Redesigning a minibinder for a hemerythrin-like protein

The target is a hemerythrin-like domain-containing protein from Bacteroidota, possibly a single domain of it: MTLTEGLIQEHNAIEEMLSIMRKIAGNIEKDKEFDTKDVEKIIDFLRTFADKCHHGKEETALFPALVLTGISEDNDRVDVMLQEHNIGRGYINGLISGVEDYKKNFANSYGLVSACLTNYVNLLHSHIQKEEDVLFPMANKVLSEQKRIEILEQFEIIEEVVMGHGDIEQYHELLKQLKIKYIDSASQ

The starting design is a 67-residue minibinder: MKKLTKAIKVAFYAFVFAFFLALDALEDYEKSDPDDPPEYIERFKKAFKAMEEEYLELVKLIDEEDD

All structures and changes in binding described here come from computation, with nothing measured.

The binder lays two helices against the target. Along the first, Val10 rests against target Phe63, Pro64 and Val67, Ala14 meets Thr60, and Phe17 and Leu21 cover the surface around Lys52. Binder Lys6 and Asp24 add salt bridges at either end. The second helix, from Glu39 to Ala47, meets target residues between Glu160 and His165. Every substitution is in the binder, and each variant builds on the current lead, initially this design.

1. Ala14→Ser + Arg43→Lys + Glu54→Thr. Ala14 sits against target Thr60, Arg43 hydrogen-bonds to the backbone of target Val161 and touches Gly164, and Glu54 grazes target Thr60 and Gln154. Predicted affinity is far lower. No reliable binding arrangement emerges. Lysine may be a poor stand-in for arginine's broad hydrogen-bonding group, but any of the three could be responsible.

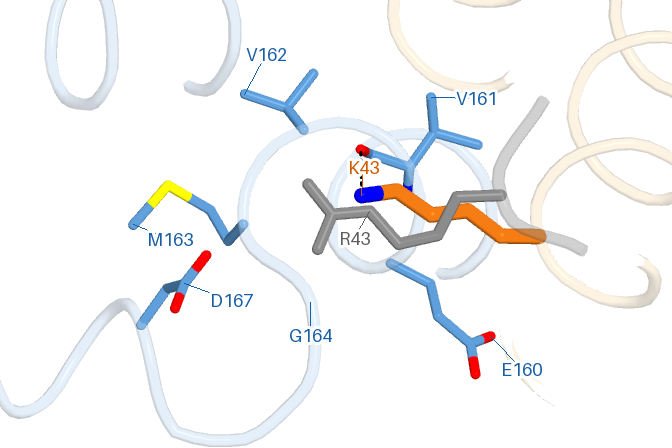
Arg43→Lys near target Glu160 to Gly164 and Asp167, with the old side chain gray, the new one orange and target residues blue. The close-ups each come from a single predicted structure, whose polar contacts are dashed; the discussion ignores those that don't recur across predictions.

2. Val10→Phe + Ala47→Tyr. Val10 nestles against target Phe63, Pro64 and Val67, and Ala47 against target Val161. The variant ranks far lower, and its placement is uncertain. Both substitutions put large rings where small side chains already reach the target, so crowding is plausible.

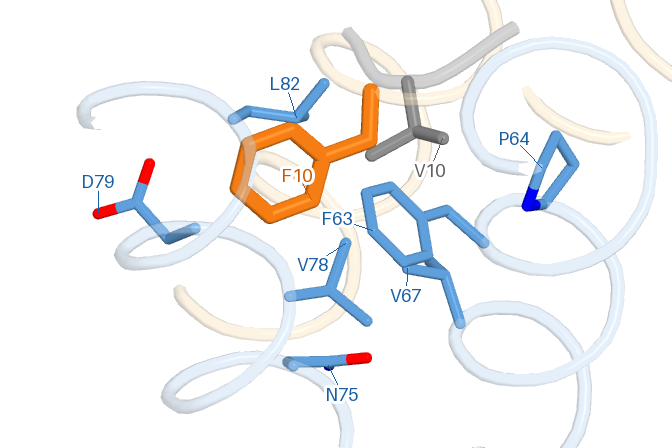
Val10→Phe with target Phe63, Pro64, Val67, Asn75, Val78, Asp79 and Leu82.

3. Lys9→Arg. The lysine only brushes target Asp79. Predicted affinity is essentially unchanged, and the substitution is not kept. Arginine does form a salt bridge with Asp79, but a pair at the edge of an interface competes with water and may add little.

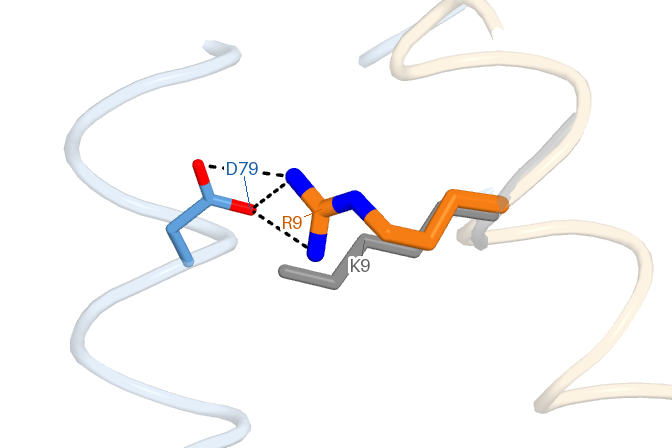
Lys9→Arg beside target Asp79.

4. Ala7→Lys. Ala7 makes glancing contact with target Val67 and Leu68. The variant underperforms in silico. With no dependable model of the complex, the contacts offer no explanation.

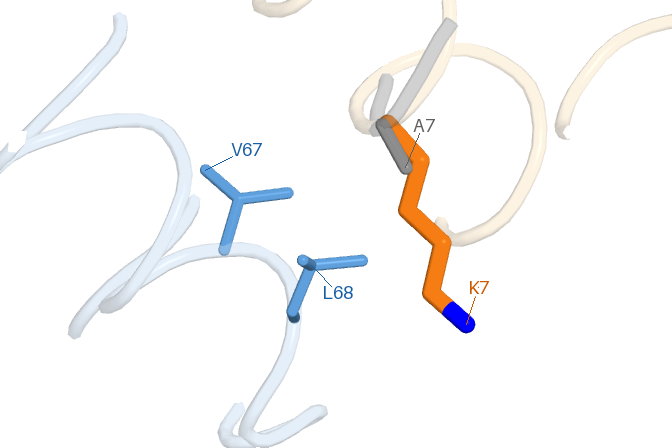
Ala7→Lys beside target Val67 and Leu68.

5. Tyr13→Asp + Leu21→Trp + Glu54→Ser. Tyr13 skims target Leu82, Leu21 lies against target Lys52 and Val162, and Glu54 lightly touches target Thr60 and Gln154. The combination is predicted to impair binding and has no well-defined pose. Tryptophan may be too bulky, or aspartate may repel nearby target Glu59.

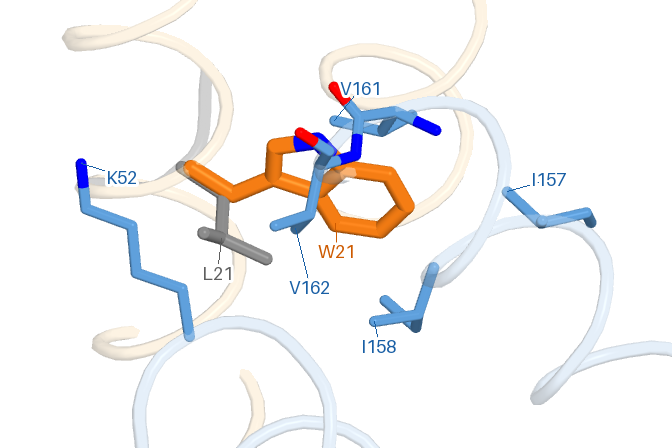
Leu21→Trp, overlaid on the earlier design's pose, with target Lys52, Ile157, Ile158, Val161 and Val162.

6. Ala14→Leu + Leu21→Glu + Glu39→Pro. Ala14 touches target Thr60, Leu21 touches target Lys52 and Val162, and Glu39 hydrogen-bonds to the backbone of target His165. Predicted affinity is much lower, with no trustworthy placement. Each change carries a risk: bulk in a close fit, a charge against valine, and proline in a helix.

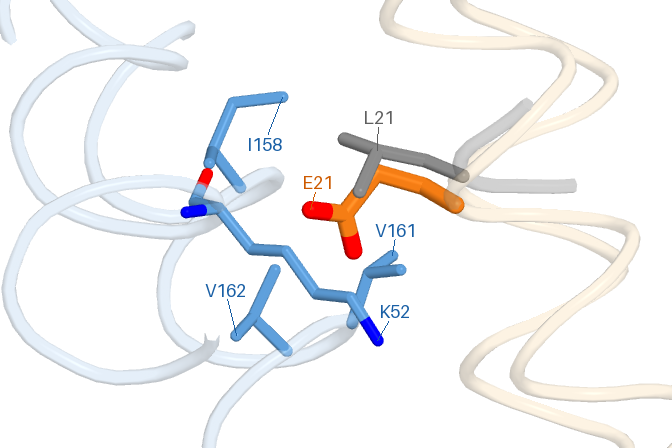
Leu21→Glu, overlaid on the earlier design's pose, with target Lys52, Ile158, Val161 and Val162.

7. Arg43→Met. The arginine hydrogen-bonds to the backbone of target Val161 and leans on Gly164. This variant ranks lower and does not dock convincingly. Methionine is long but lacks a charge or a side-chain hydrogen-bond donor, which suggests that arginine's polar tip matters here.

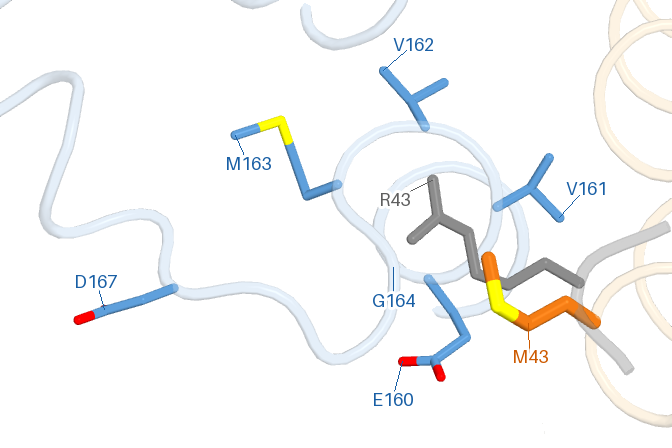
Arg43→Met near target Glu160 to Gly164 and Asp167.

8. Ala7→Lys + Lys31→Asn + Ala50→Leu. Ala7 grazes target Val67 and Leu68, Lys31 has no lasting contact, and Ala50 just reaches target Ile157. The variant outperforms the starting design in silico and becomes the current lead. Leu50 fits against target Thr60, Gln154 and Ile158, Lys7 lies along target Val67, and Asn31 stays clear. Elsewhere, Glu39 loses its hydrogen bond and Lys6 its bridge to target Asp79. Since Lys7 alone ranked lower, leucine filling a partly hydrophobic space is the likeliest source of the gain, though it is never tested separately.

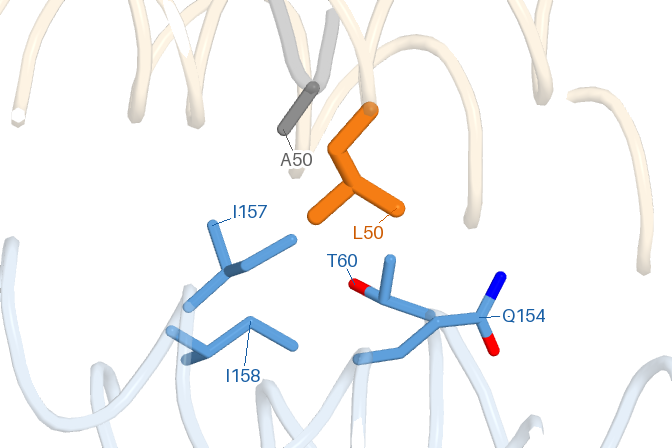
Ala50→Leu with target Thr60, Gln154, Ile157 and Ile158.

9. Glu57→Gln. The glutamate has only marginal contact with target Leu68. Predicted affinity is higher, so Gln57 is carried forward. It settles against Leu68, perhaps because a neutral amide is easier than a charge to place beside leucine, particularly on an acid-rich target.

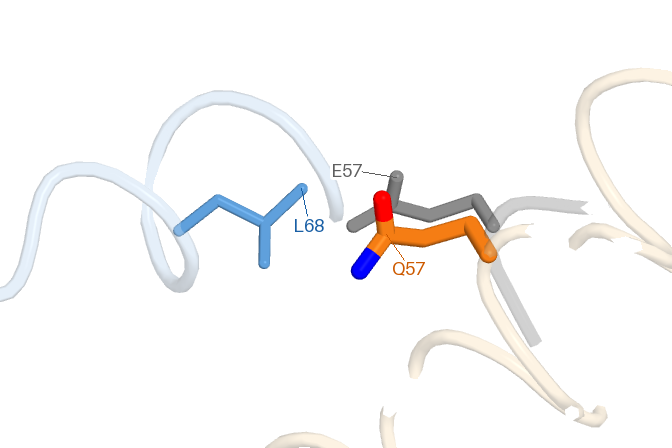
Glu57→Gln beside target Leu68.

10. Lys46→Glu + Gln57→Ile. In the current lead, Lys46 rests on target Ile157 and Gln57 on target Leu68. The pair is predicted to impair binding. Both contacts survive, but Glu46 now sits close to target Glu160. Repulsion is the likely cost, although the isoleucine could contribute.

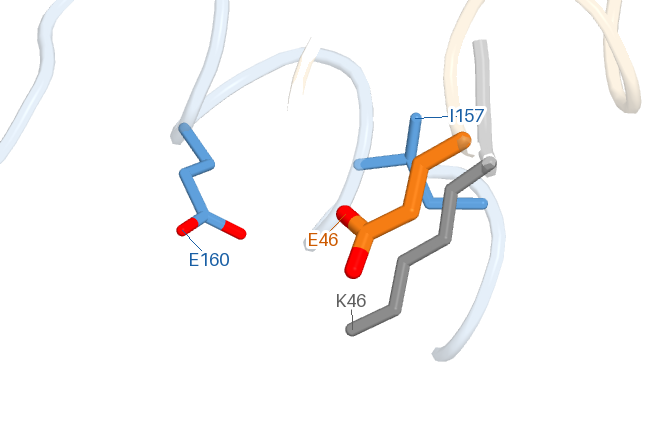
Lys46→Glu with target Ile157 and Glu160.

11. Tyr13→Asn. The tyrosine now lies against target Leu82 and hydrogen-bonds to Asn86. The variant ranks higher and takes over as the current lead. Asn13 hydrogen-bonds to target Glu59 instead. Binder Lys6 regains its bridge to target Asp79 and Lys7 reaches target Leu68, while Phe17 and Leu21 lose contact with target Ile158. A small, neutral hydrogen-bond donor may let the helix seat more comfortably.

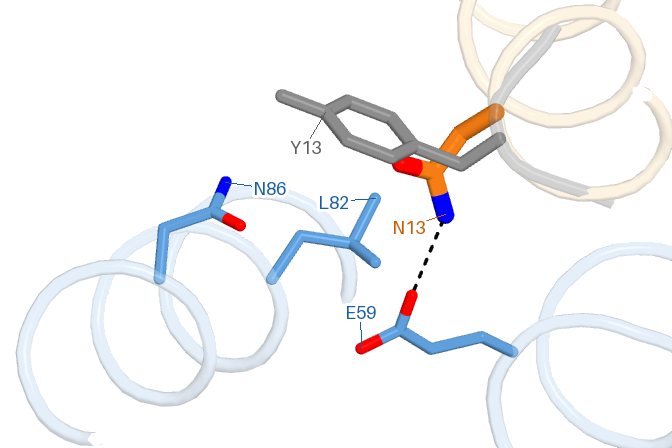
Tyr13→Asn with target Glu59, Leu82 and Asn86.

12. Ala14→His + Lys46→Tyr + Gln57→Phe. Ala14 meets target Thr60, Lys46 forms a salt bridge with target Glu160, and Gln57 skims target Leu68. The variant badly underperforms in silico and lacks a reliable pose. Losing the bridge could hurt, as could forcing a ring into alanine's space. All three replacements of Ala14 have ranked far lower, though always alongside other changes.

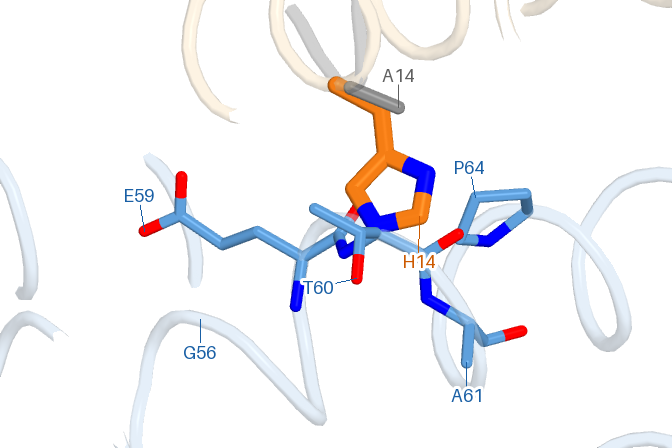
Ala14→His, overlaid on the earlier design's pose, with target Gly56, Glu59, Thr60, Ala61 and Pro64.

13. Glu39→Asp. By now Glu39 makes no persistent contact with the target. The variant ranks level with the current lead and is set aside. Aspartate finds no partner either, consistent with a position that contributes little.

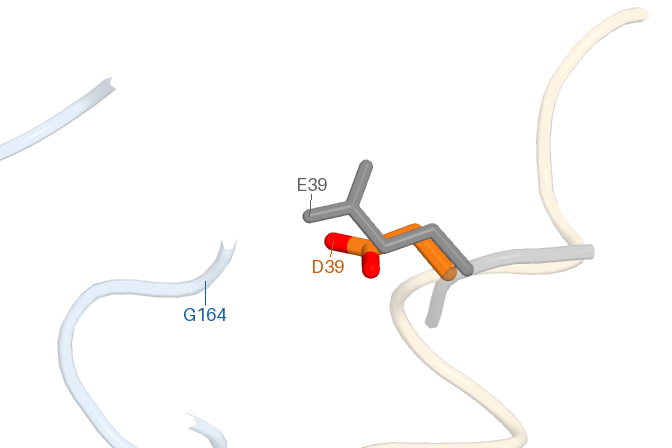
Glu39→Asp near target Gly164.

14. Lys7→Phe + Lys46→Tyr. Lys7 lies across target Val67 and Leu68, while Lys46 pairs with target Glu160. Predicted affinity is far lower, and the binder cannot be placed with confidence. This second steep drop involving Tyr46 points toward the lost salt bridge, but Phe7 may also fit poorly.

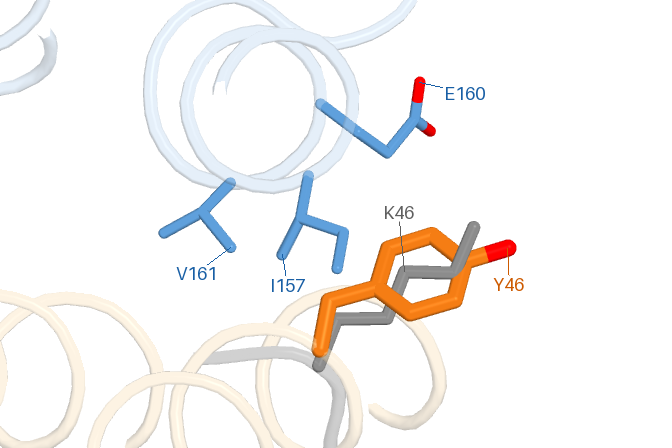
Lys46→Tyr with target Ile157, Glu160 and Val161.

15. Ala18→Val + Asp67→Gln. Ala18 is just within reach of target Thr60, and the binder's terminal Asp67 has no regular contact. Together they are predicted to improve binding, and both join the current lead. Val18 now presses against Thr60, while Gln67 stays free. Binder Leu50 also contacts target Gln154, and Glu54 hydrogen-bonds to it. Valine probably fills a small gap, though removing a negative charge may help too.

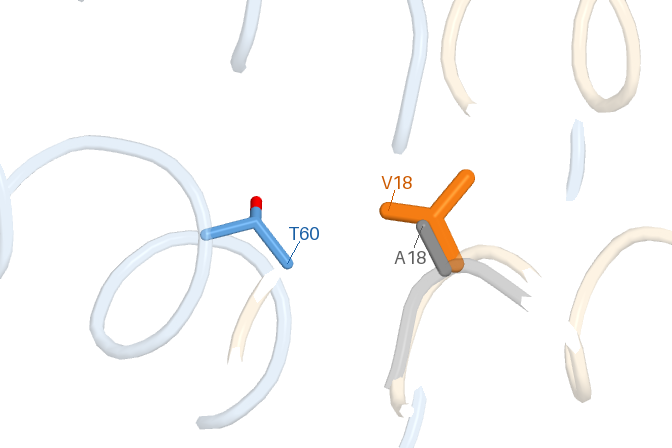
Ala18→Val beside target Thr60.

16. Lys6→Met + Glu39→Ile + Glu54→Arg. Lys6 touches target Asn75 and bridges to Asp76, Glu39 brushes target Gly164, and Glu54 hydrogen-bonds to target Gln154. Predicted affinity is about the same, so the current lead stays. Met6 rests against target Asn75 and Asp79, and Ile39 has no partner. Arg54 keeps the bond to Gln154 and adds one to the backbone of target Thr60. These contacts may offset the lost salt bridge, or that bridge may matter little.

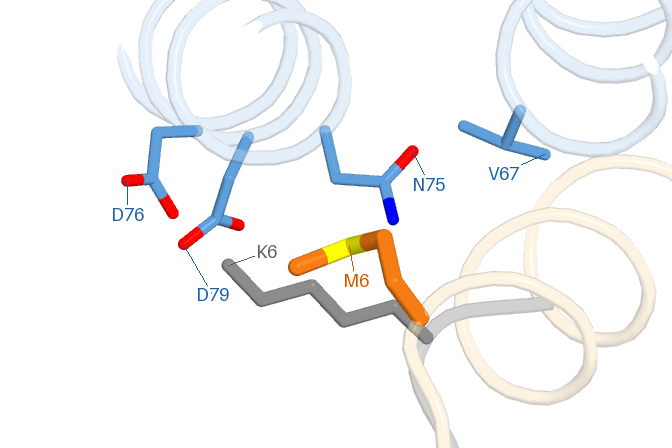
Lys6→Met with target Val67, Asn75, Asp76 and Asp79.

17. Glu30→Lys + Glu53→Gln. Neither glutamate consistently touches the target. The variant performs on a par in silico and is not adopted. The replacements make no stable contacts either, suggesting that charge this far from the target counts for little.

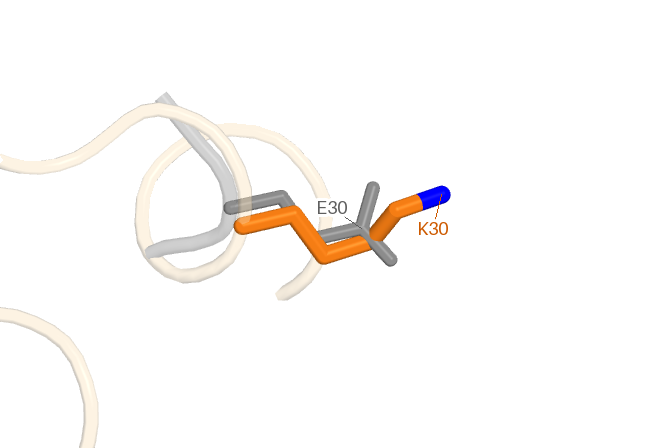
Glu30→Lys, with no target residue close enough to draw.

18. Lys9→Arg + Ala25→Leu. Neither position has a sustained contact in the current lead. The ranking hardly moves, and neither substitution is kept. Arg9 again bridges to target Asp79, and Leu25 grazes target Val161. Meanwhile binder Arg43 trades its links to target Met163 and Asp167 for backbone hydrogen bonds to Glu160 and Val161, so gains and losses may cancel.

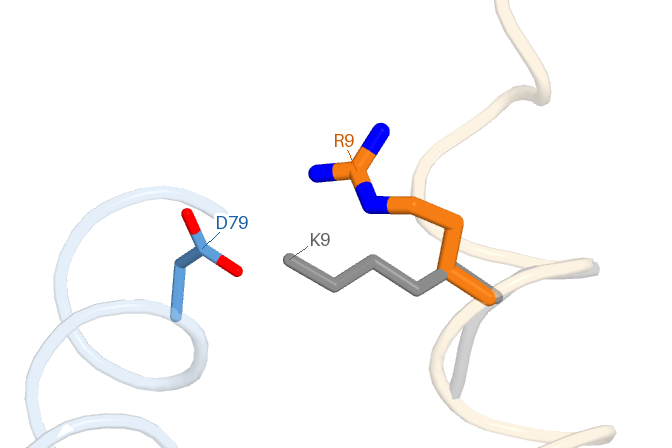
Lys9→Arg beside target Asp79.

The best design overall is variant 15, which ranks far higher than the start and has a confidently predicted interface. It carries Ala7→Lys + Tyr13→Asn + Ala18→Val + Lys31→Asn + Ala50→Leu + Glu57→Gln + Asp67→Gln.

Final sequence: MKKLTKKIKVAFNAFVFVFFLALDALEDYENSDPDDPPEYIERFKKAFKLMEEEYLQLVKLIDEEDQ

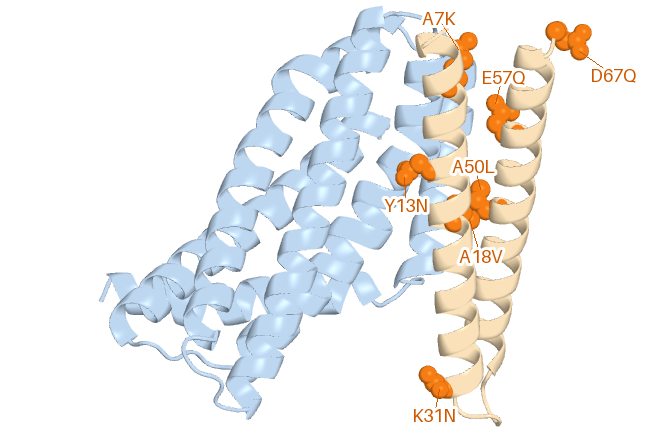
The final complex, with the target pale blue, the binder pale orange and side chains that differ from the start as orange spheres.

Against this target, the predictions favor a closely fitted hydrophobic core. Binder Val10 covers target Phe63, Pro64 and Val67, while Phe17 and Leu21 flank target Lys52. Binder positions 14 and 47 appear to need small side chains, facing target Thr60 and Val161. The room to grow seems to be at binder 18 and 50, where valine meets target Thr60 and leucine meets target Gln154 and Ile158.

Around that core, they favor specific polar partners: binder Asn13 for target Glu59, Lys46 for target Glu160, and Arg43 for the target's Met163 backbone and Asp167. Binder Asp24 pairs with target Lys52 throughout the start and final models. Neutral glutamine is preferred to glutamate at binder 57, although its contact with target Leu68 is marginal in the end. An extra salt bridge at binder 9 and charge changes away from the interface bring no predicted gain.

The changes to avoid are large rings at binder 10, 14, 21 or 47, an acid at 21 or 46, and loss of the positive side chains at 43 and 46. Of these warnings, only the one for Arg43 rests on a substitution tested alone.